The antibody Fv covered a mostly helical surface of 5-formyltetrahydrofolate cyclo-ligase from Desulfuribacillus, where exposed aromatic side chains lay among acidic and basic ones. All structures and effects on binding here were computed rather than measured.

Target: MRLEKRNLRNEMLLKRKKIKKDLREKKSQQIFKNLVNLDEVNAAKRIMVYVDFQEEVQTRQFIEYLWSKNIDVVIPVCKPKNRQLNPSLLYSFDELEPGTFGVLEPKKEAIRYVDLDTIDIIIVPGLAFDRHGGRIGYGAGYYDRFFERTPNAQVIGIAYDEQLVMKIPMEDHDKRIPLIITDKEFIQAKYFL

Starting design, numbered sequentially along each chain: VH: QVQLVESGGGSVQPGRSLRLSCEASGFTFSNYTMHWVRQPPGKGLEWVSSINWNGGITAYADSVKGRFTISRDNARNSLYLQMNSLRLEDTAFYYCAKVGLGRPESPYYGHYWGQGTLVTVSS VL: QSVLTQPPSASGTPGQRVTISCSGSSSNIGGNNVYWYQQLPGTAPKLLIYRANTRASGVPDRFSGSRSGTSASLAISGLRSEDEADYYCAAVDFSVGITLVFGTGTKVTVL

This is the structural model for those sequences.
């Protein structure tokens, strides 16, 4: 299981890098359009969304959209010691600074932790997804632990179409993603049907 | 102190080209969508073009589409407008603008405009 | 199509209330933040109102804004001679990406 997941992560990192920059931007724009067409997104009061890093699906246009609709934007803040994500309100991209591995994190004075029960929707990154709601991330389990603490929040995975695979190796503690949105389609995971 | 300083305006004949520049300081330029807005003398404001933070998304008013090109250089904190095939109706003050992004509770929230640069198109 | 409609002028005497309307569509005013700008002669526009009804820092409380459906409104209570200016509404329009839409502008005259 661990070697199988590591091999898949390495394969999918390379596959994602092979998508040309201009194409990743076009795909990210289409994923943005797919997200804002969801009624639940427009009805939400508070959405947790990552700030994109490297070749991830870009999220800045979506974050700007949420602000324009007076929807609270919450970003994950990593606590490495216990592998927790703590949700913090984001009011401006200028509140961010480079942190661990160059990932943008809030400046100390801009941290605004919120109650997990107030999060309506969680937008989740990943290296790969399958049609049964399998997801593989970077290997530390931050989101899987977070989902245990937010059982009522709606979870939406976003990915390039190229990040869909036939099967994700899954362990008992791994959480399945009920809705996956790519640049080409909306996938209601078969596990939840 | 936030500043947006436009340059490159002038008088030209129809069909000619100009390139406008906008130099930004006092905020993190690379975080923001930037806009060109024009105002013919004695008339109202007209949106011209926008470009997102990394230059991957651009948009143009119908009246300038195909003739104007917006670009940015985040390393130089600079915004550009290449104006080709200029027409009489392009005569205006051209403003570089940043519209507030995010929540106004942030100390980084703000709307900023340059003083404008005049473009005159006449024969 | 991508323009917000305002009356070309409005006027009042000192102390009166003046209201300026701004009409748009579902893709701009109908779900987007609405801004109001004041432009004094020879100057760049200055933000008065954001999020349709919130005053920017330093703006007197006699300025107020509202939005209903696809329309927005700016009210100036207790009109003063320094309020004589051009006023523009604006909104972000995400239907074509990241565009701004401006109103046609209203010249306020203090009689």

## Candidate 1

Heavy glycine 56 went to glutamate and heavy glutamate 105 to lysine. The glycine had grazed target Glu25, and the glutamate had rested on target Tyr91. The pair was predicted to disfavor complex formation strongly. No reliable pose emerged, though a new carboxylate near Glu25 could have been repelled.

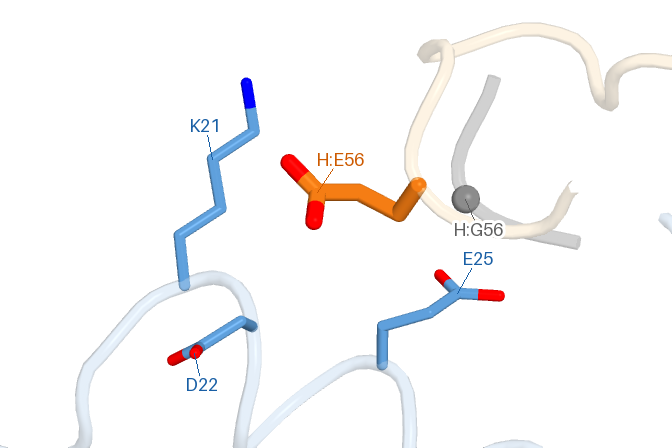
Heavy glycine 56 to glutamate, with the old residue gray, the new one orange and target Lys21, Asp22 and Glu25 blue. In every panel, a dashed line is a polar contact in that particular model; only those that persist from model to model count as bonds in the text.

## Candidate 2

Heavy leucine 101, against target Glu64, became tyrosine. Heavy tyrosine 108, which lay on target Asp94 and Glu95 and hydrogen-bonded to Lys107, became histidine. Versus the starting design, this was modelled as the weaker binder. Tyr101 added target Trp67, but His108 reached only Asp94, and heavy Ser106 lost its bond to target Glu95. The shorter ring may have left that patch undercovered.

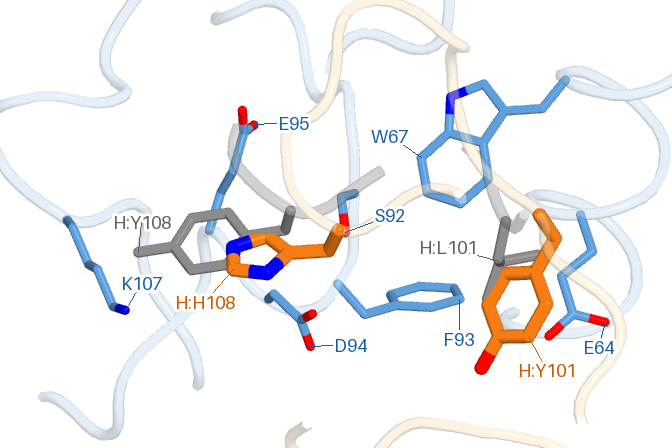
Heavy leucine 101 to tyrosine and tyrosine 108 to histidine, near target Glu64, Trp67, Asp94 and Glu95.

## Candidate 3

The mutations were heavy threonine 28 to asparagine, serine 30 to tyrosine and tyrosine 108 to lysine, plus light glycine 31 to tryptophan. Apart from Tyr108, these residues had only skimmed the target, at Asp94, Arg60 and Ser68/Lys69 respectively. Computationally, the candidate bound far less favorably than the starting design. Without a dependable pose, the cause stayed unclear.

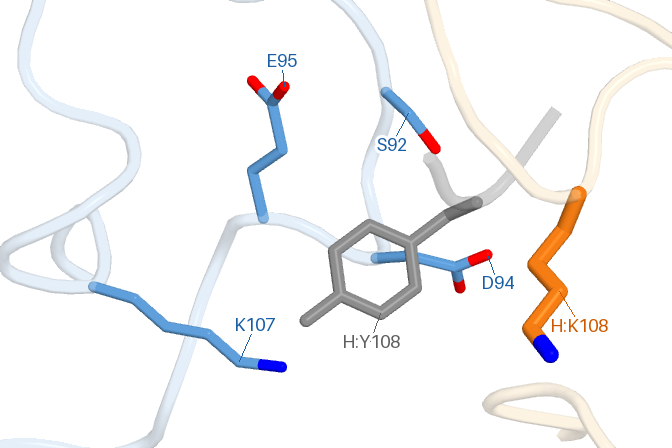
Heavy tyrosine 108 to lysine, near target Asp94, Glu95 and Lys107.

## Candidate 4

Heavy asparagine 31 went to aspartate and heavy tyrosine 108 to arginine. Asn31 had hydrogen-bonded to target Arg60, Asp94 and the Phe93 backbone, while Tyr108 covered the neighboring acidic patch. The candidate was expected to bind about as well as the starting design and was not kept. Asp31 formed a salt bridge with Arg60 but sat near the like-charged Asp94, which Arg108 hardly reached. New backbone bonds elsewhere may have offset the losses.

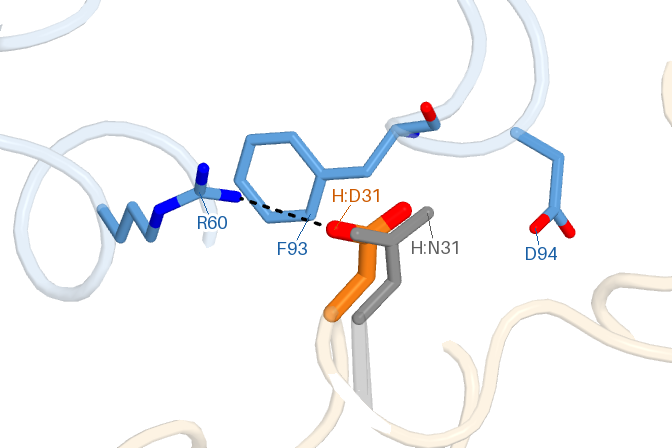
Heavy asparagine 31 to aspartate, beside target Arg60, Phe93 and Asp94.

## Candidate 5

Heavy glutamate 105, on target Tyr91, became aspartate, and light asparagine 32, loosely beside target Ser68 and Lys69, became arginine. The starting design was predicted to remain the better binder. Arg32 gained a backbone bond with Ser68 and contact with target Asn70, but Asp105 nearly lost Tyr91, perhaps because it was too short to lie along the ring.

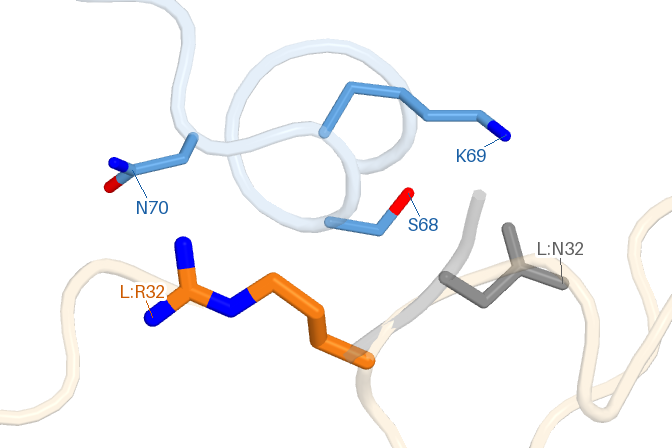
Light asparagine 32 to arginine, beside target Ser68, Lys69 and Asn70.

## Candidate 6

This candidate changed heavy asparagine 31 to isoleucine, threonine 33 to histidine and tyrosine 108 to lysine, plus light arginine 51 to leucine. Asn31 and Tyr108 had flanked target Asp94, while Thr33 and Arg51 had brushed target Glu64 and Asn70. In the model, the set hindered complex formation severely. No trustworthy pose resulted, but removing the hydrogen-bonding groups of Asn31 and Tyr108 together could have contributed.

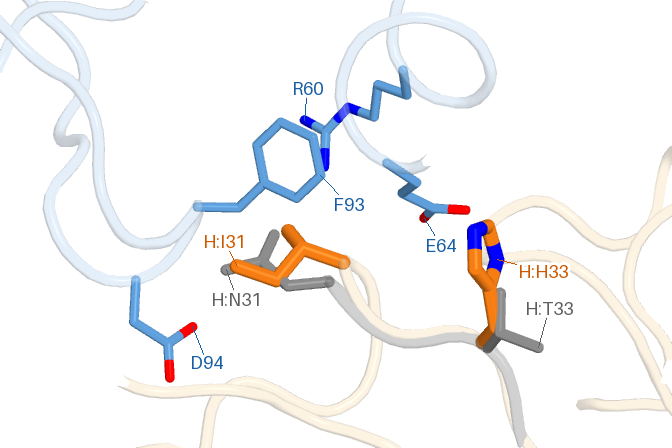
Heavy asparagine 31 to isoleucine and threonine 33 to histidine, laid onto the earlier pose near target Arg60, Glu64, Phe93 and Asp94.

## Candidate 7

Heavy asparagine 54, in faint contact with target Glu25 and Gln58, became aspartate. Light valine 96, with no steady partner, also became aspartate. Versus the starting design, this was predicted to be the stronger binder, and it became the best design so far. Asp54 hydrogen-bonded to Gln58 and, through its backbone, to target Lys21, while Asp96 merely grazed target Gln29. Attraction to Lys21 may have outweighed repulsion from Glu25, though neither mutation was tested alone.

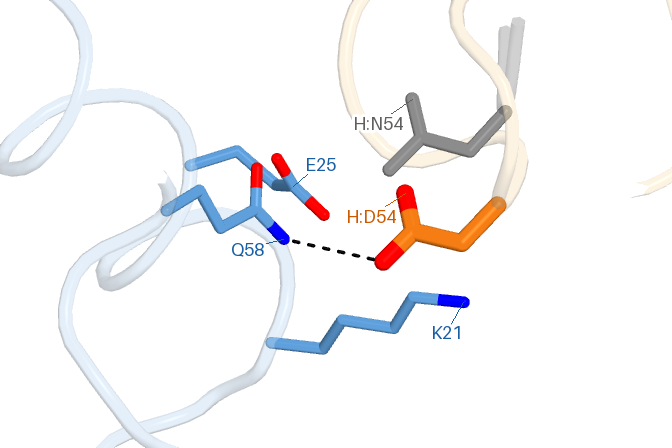
Heavy asparagine 54 to aspartate, among target Lys21, Glu25 and Gln58.

## Candidate 8

Heavy aspartate 54, by target Lys21 and Gln58, went to tyrosine, and heavy leucine 101, on target Glu64, to valine. In the model, this bound comparably to the best design so far, which stayed. Tyr54 lay against Lys21 and hydrogen-bonded to target Glu25, while Val101 added target Trp67 and Phe93. Lost hydrogen bonds, including heavy Tyr32's to the target Asp94 backbone, possibly canceled those gains.

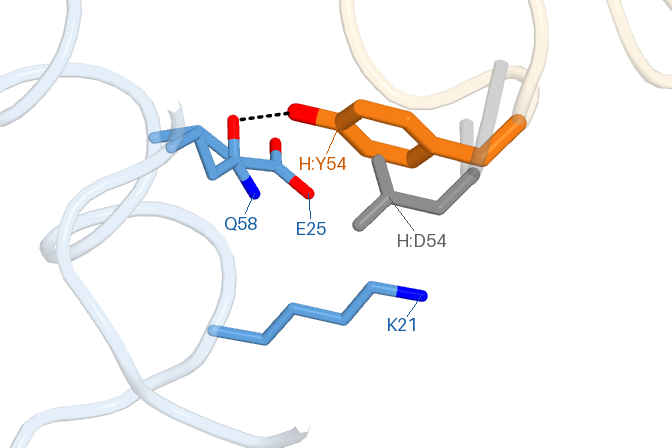
Heavy aspartate 54 to tyrosine, among target Lys21, Glu25 and Gln58.

## Candidate 9

Light asparagine 32, backbone-bonded to target Ser68, became glutamine. Light phenylalanine 94, nestled against target Phe32, Glu64, Tyr65 and Ser68, became tryptophan. The candidate was predicted to bind worse than the best design so far. Gln32 kept its bond, but Trp94 lost Phe32 and a backbone bond to target Gln61, suggesting that the larger ring fitted less well.

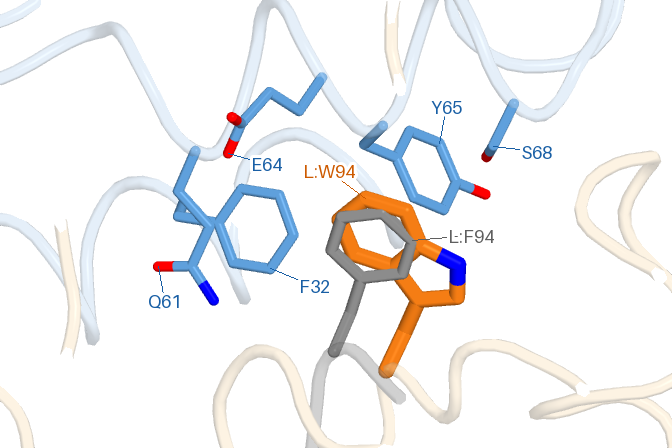
Light phenylalanine 94 to tryptophan, near target Phe32, Gln61, Glu64 and Tyr65.

## Candidate 10

Light aspartate 96, at the fringe of target Gln29, went to leucine, and light isoleucine 98, against target Gln61 and Glu64, to histidine. The best design so far was expected to bind much better than this one. Leu96 found no steady partner, and His98 traded its predecessor's contacts for target Phe32, which light Phe94 lost. The histidine may have disturbed the packing along this helix.

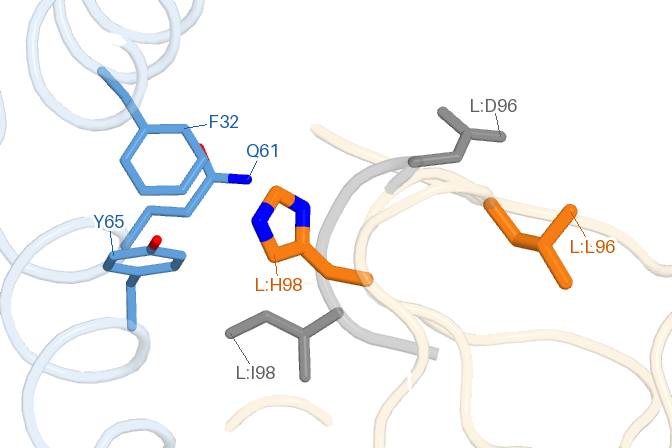
Light isoleucine 98 to histidine and aspartate 96 to leucine near target Phe32, Gln61 and Tyr65, with the old binder laid onto the new pose.

## Candidate 11

The heavy chain took asparagine 31 to aspartate, tryptophan 53 to tyrosine, glycine 56 to alanine and leucine 101 to tyrosine. Asn31 and Trp53 had shared target Arg60, Gly56 had skimmed target Glu25, and Leu101 had met target Glu64. The combination was predicted to weaken complex formation greatly. It gave no credible pose, so no single mutation could be blamed.

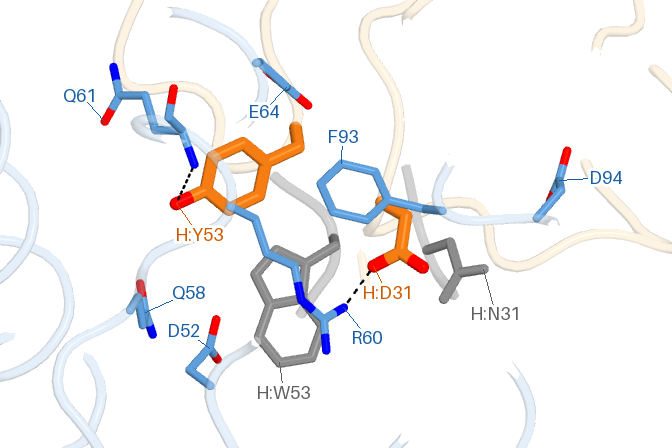
Heavy asparagine 31 to aspartate and tryptophan 53 to tyrosine, around target Arg60, Phe93 and Asp94.

## Candidate 12

Heavy asparagine 31 became tyrosine and heavy tyrosine 32 became histidine. Asn31 had bonded to target Arg60, Phe93 and Asp94, and Tyr32 to target Ser92 and Asp94. This was modelled as the tighter binder and became the best design so far. Tyr31 settled against target Phe93, Leu96 and Leu104, while His32 kept a bond to Asp94. Burying that hydrophobic patch may have been worth more than the hydrogen bonds given up.

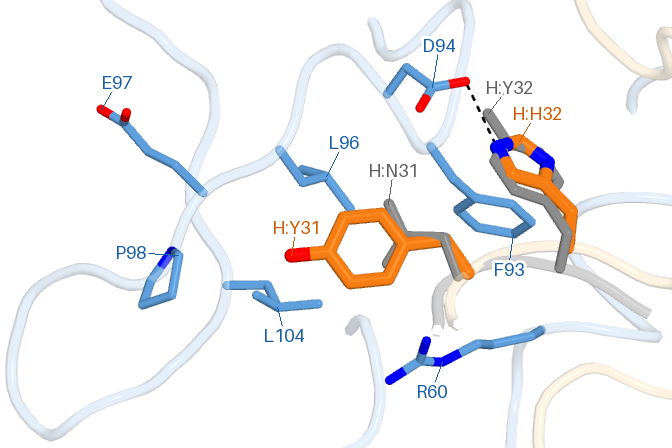
Heavy asparagine 31 to tyrosine and tyrosine 32 to histidine, by target Phe93, Asp94, Leu96 and Leu104.

## Candidate 13

Heavy glycine 102 went to isoleucine and light asparagine 32 to lysine. The former had lightly touched target Trp67 and Tyr91, the latter target Ser68 and Lys69. Computed binding fell far below that of the best design so far. No pose was convincing, but a branched side chain might have crowded a loop position suited to glycine.

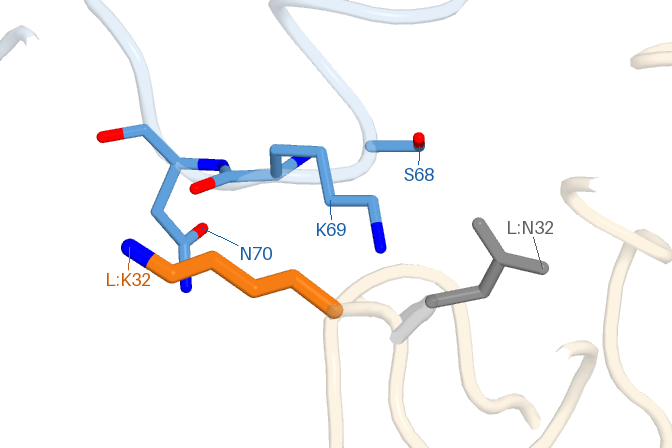
Light asparagine 32 to lysine, laid onto the earlier pose beside target Ser68, Lys69 and Asn70.

## Candidate 14

Heavy histidine 32, bonded to target Asp94, returned to tyrosine, and heavy glycine 102, near target Trp67 and Tyr91, became tryptophan. The candidate was expected to bind far worse than the best design so far. Tyr32 regained target Ser92 and Trp102 met Trp67 and Ser92, but heavy Asp54, heavy Ser106 and light Asn33 all lost contacts. Bulk at 102 may have shifted the binder, although the reversion could also have cost something.

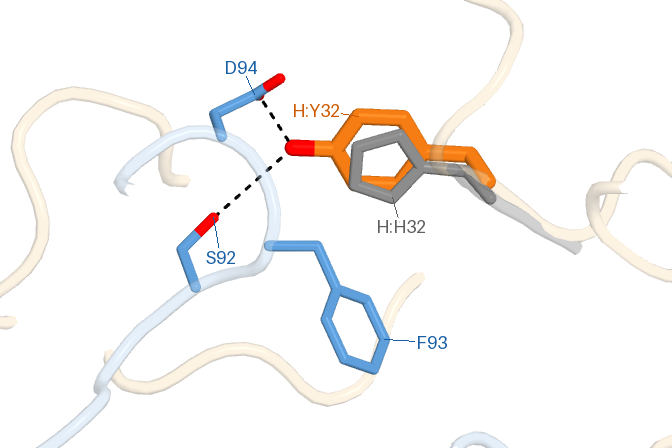
Heavy histidine 32 to tyrosine, beside target Ser92, Phe93 and Asp94.

## Candidate 15

Heavy aspartate 54 went to tyrosine, isoleucine 57 to leucine and leucine 101 to valine, along with light asparagine 33 to histidine. The old residues had, respectively, formed a salt bridge with target Lys21 and touched target Gln29, Glu64 and Ser68. This candidate was predicted to outperform the best design so far and was kept.

Tyr54 lay on target Glu25 and Gln58 and hydrogen-bonded to Asp52, Leu57's backbone bonded to Glu25, and Val101 stayed on Glu64. His33 rested on target Trp67 and Ser68 and bonded to the Glu64 backbone. Since Tyr54 with Val101 had been neutral earlier, the gain may have depended on Leu57, His33 or the changed background.

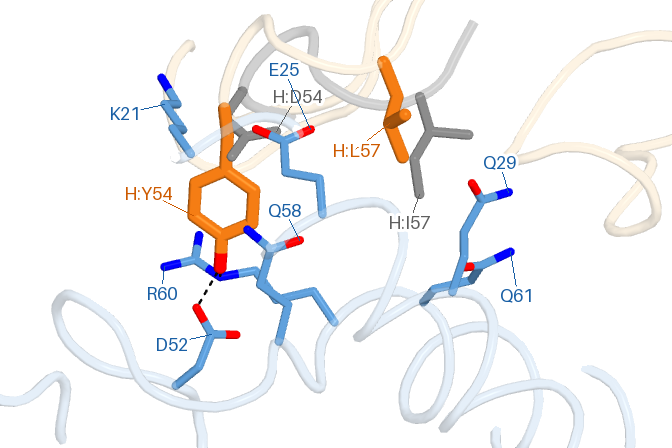
Heavy aspartate 54 to tyrosine and isoleucine 57 to leucine, near target Lys21, Glu25, Gln29, Asp52 and Gln58.

## What the target wanted

Candidate 15 was the overall best, with a confidently modelled interface and predicted binding far better than at the start.

Final design: VH: QVQLVESGGGSVQPGRSLRLSCEASGFTFSYHTMHWVRQPPGKGLEWVSSINWYGGLTAYADSVKGRFTISRDNARNSLYLQMNSLRLEDTAFYYCAKVGVGRPESPYYGHYWGQGTLVTVSS VL: QSVLTQPPSASGTPGQRVTISCSGSSSNIGGNHVYWYQQLPGTAPKLLIYRANTRASGVPDRFSGSRSGTSASLAISGLRSEDEADYYCAAVDFSDGITLVFGTGTKVTVL

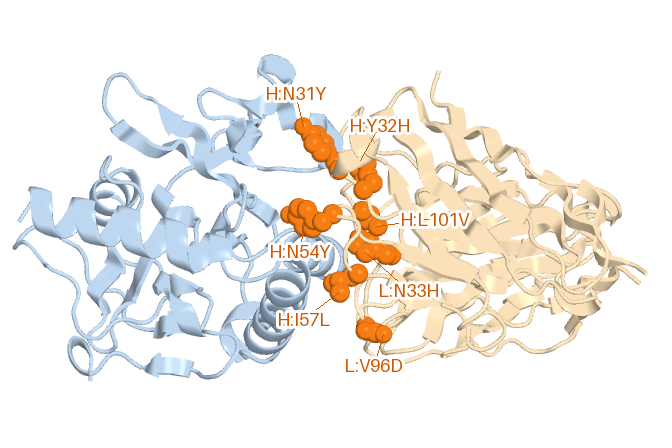
The final complex, with the target pale blue, the binder pale orange and side chains that differ from the start as orange spheres.

Mutations always came in groups, so each preference was an inference. The predictions favored an aromatic ring at heavy 31 over target Phe93, Leu96 and Leu104, with a hydrogen-bonding neighbor at heavy 32 for Asp94. Heavy 54 suited aspartate or tyrosine, either able to hydrogen-bond near target Lys21 and Gln58. The target helix bearing Glu64 and Trp67 suited a compact aliphatic residue at heavy 101, histidine at light 33, and the original light Phe94 and Ile98. Heavy Trp53 stayed on target Arg60, heavy Arg103 and Glu105 on Tyr91, and heavy Tyr108 on Asp94 and Glu95.

The predictions argued against combinations that replaced heavy Gly56 or Gly102, altered heavy Glu105, enlarged light Phe94 or put histidine at light 98. Charge matching alone was a poor guide, since neither lysine nor arginine at heavy 108, beside the target's acidic patch, appeared in an improved design.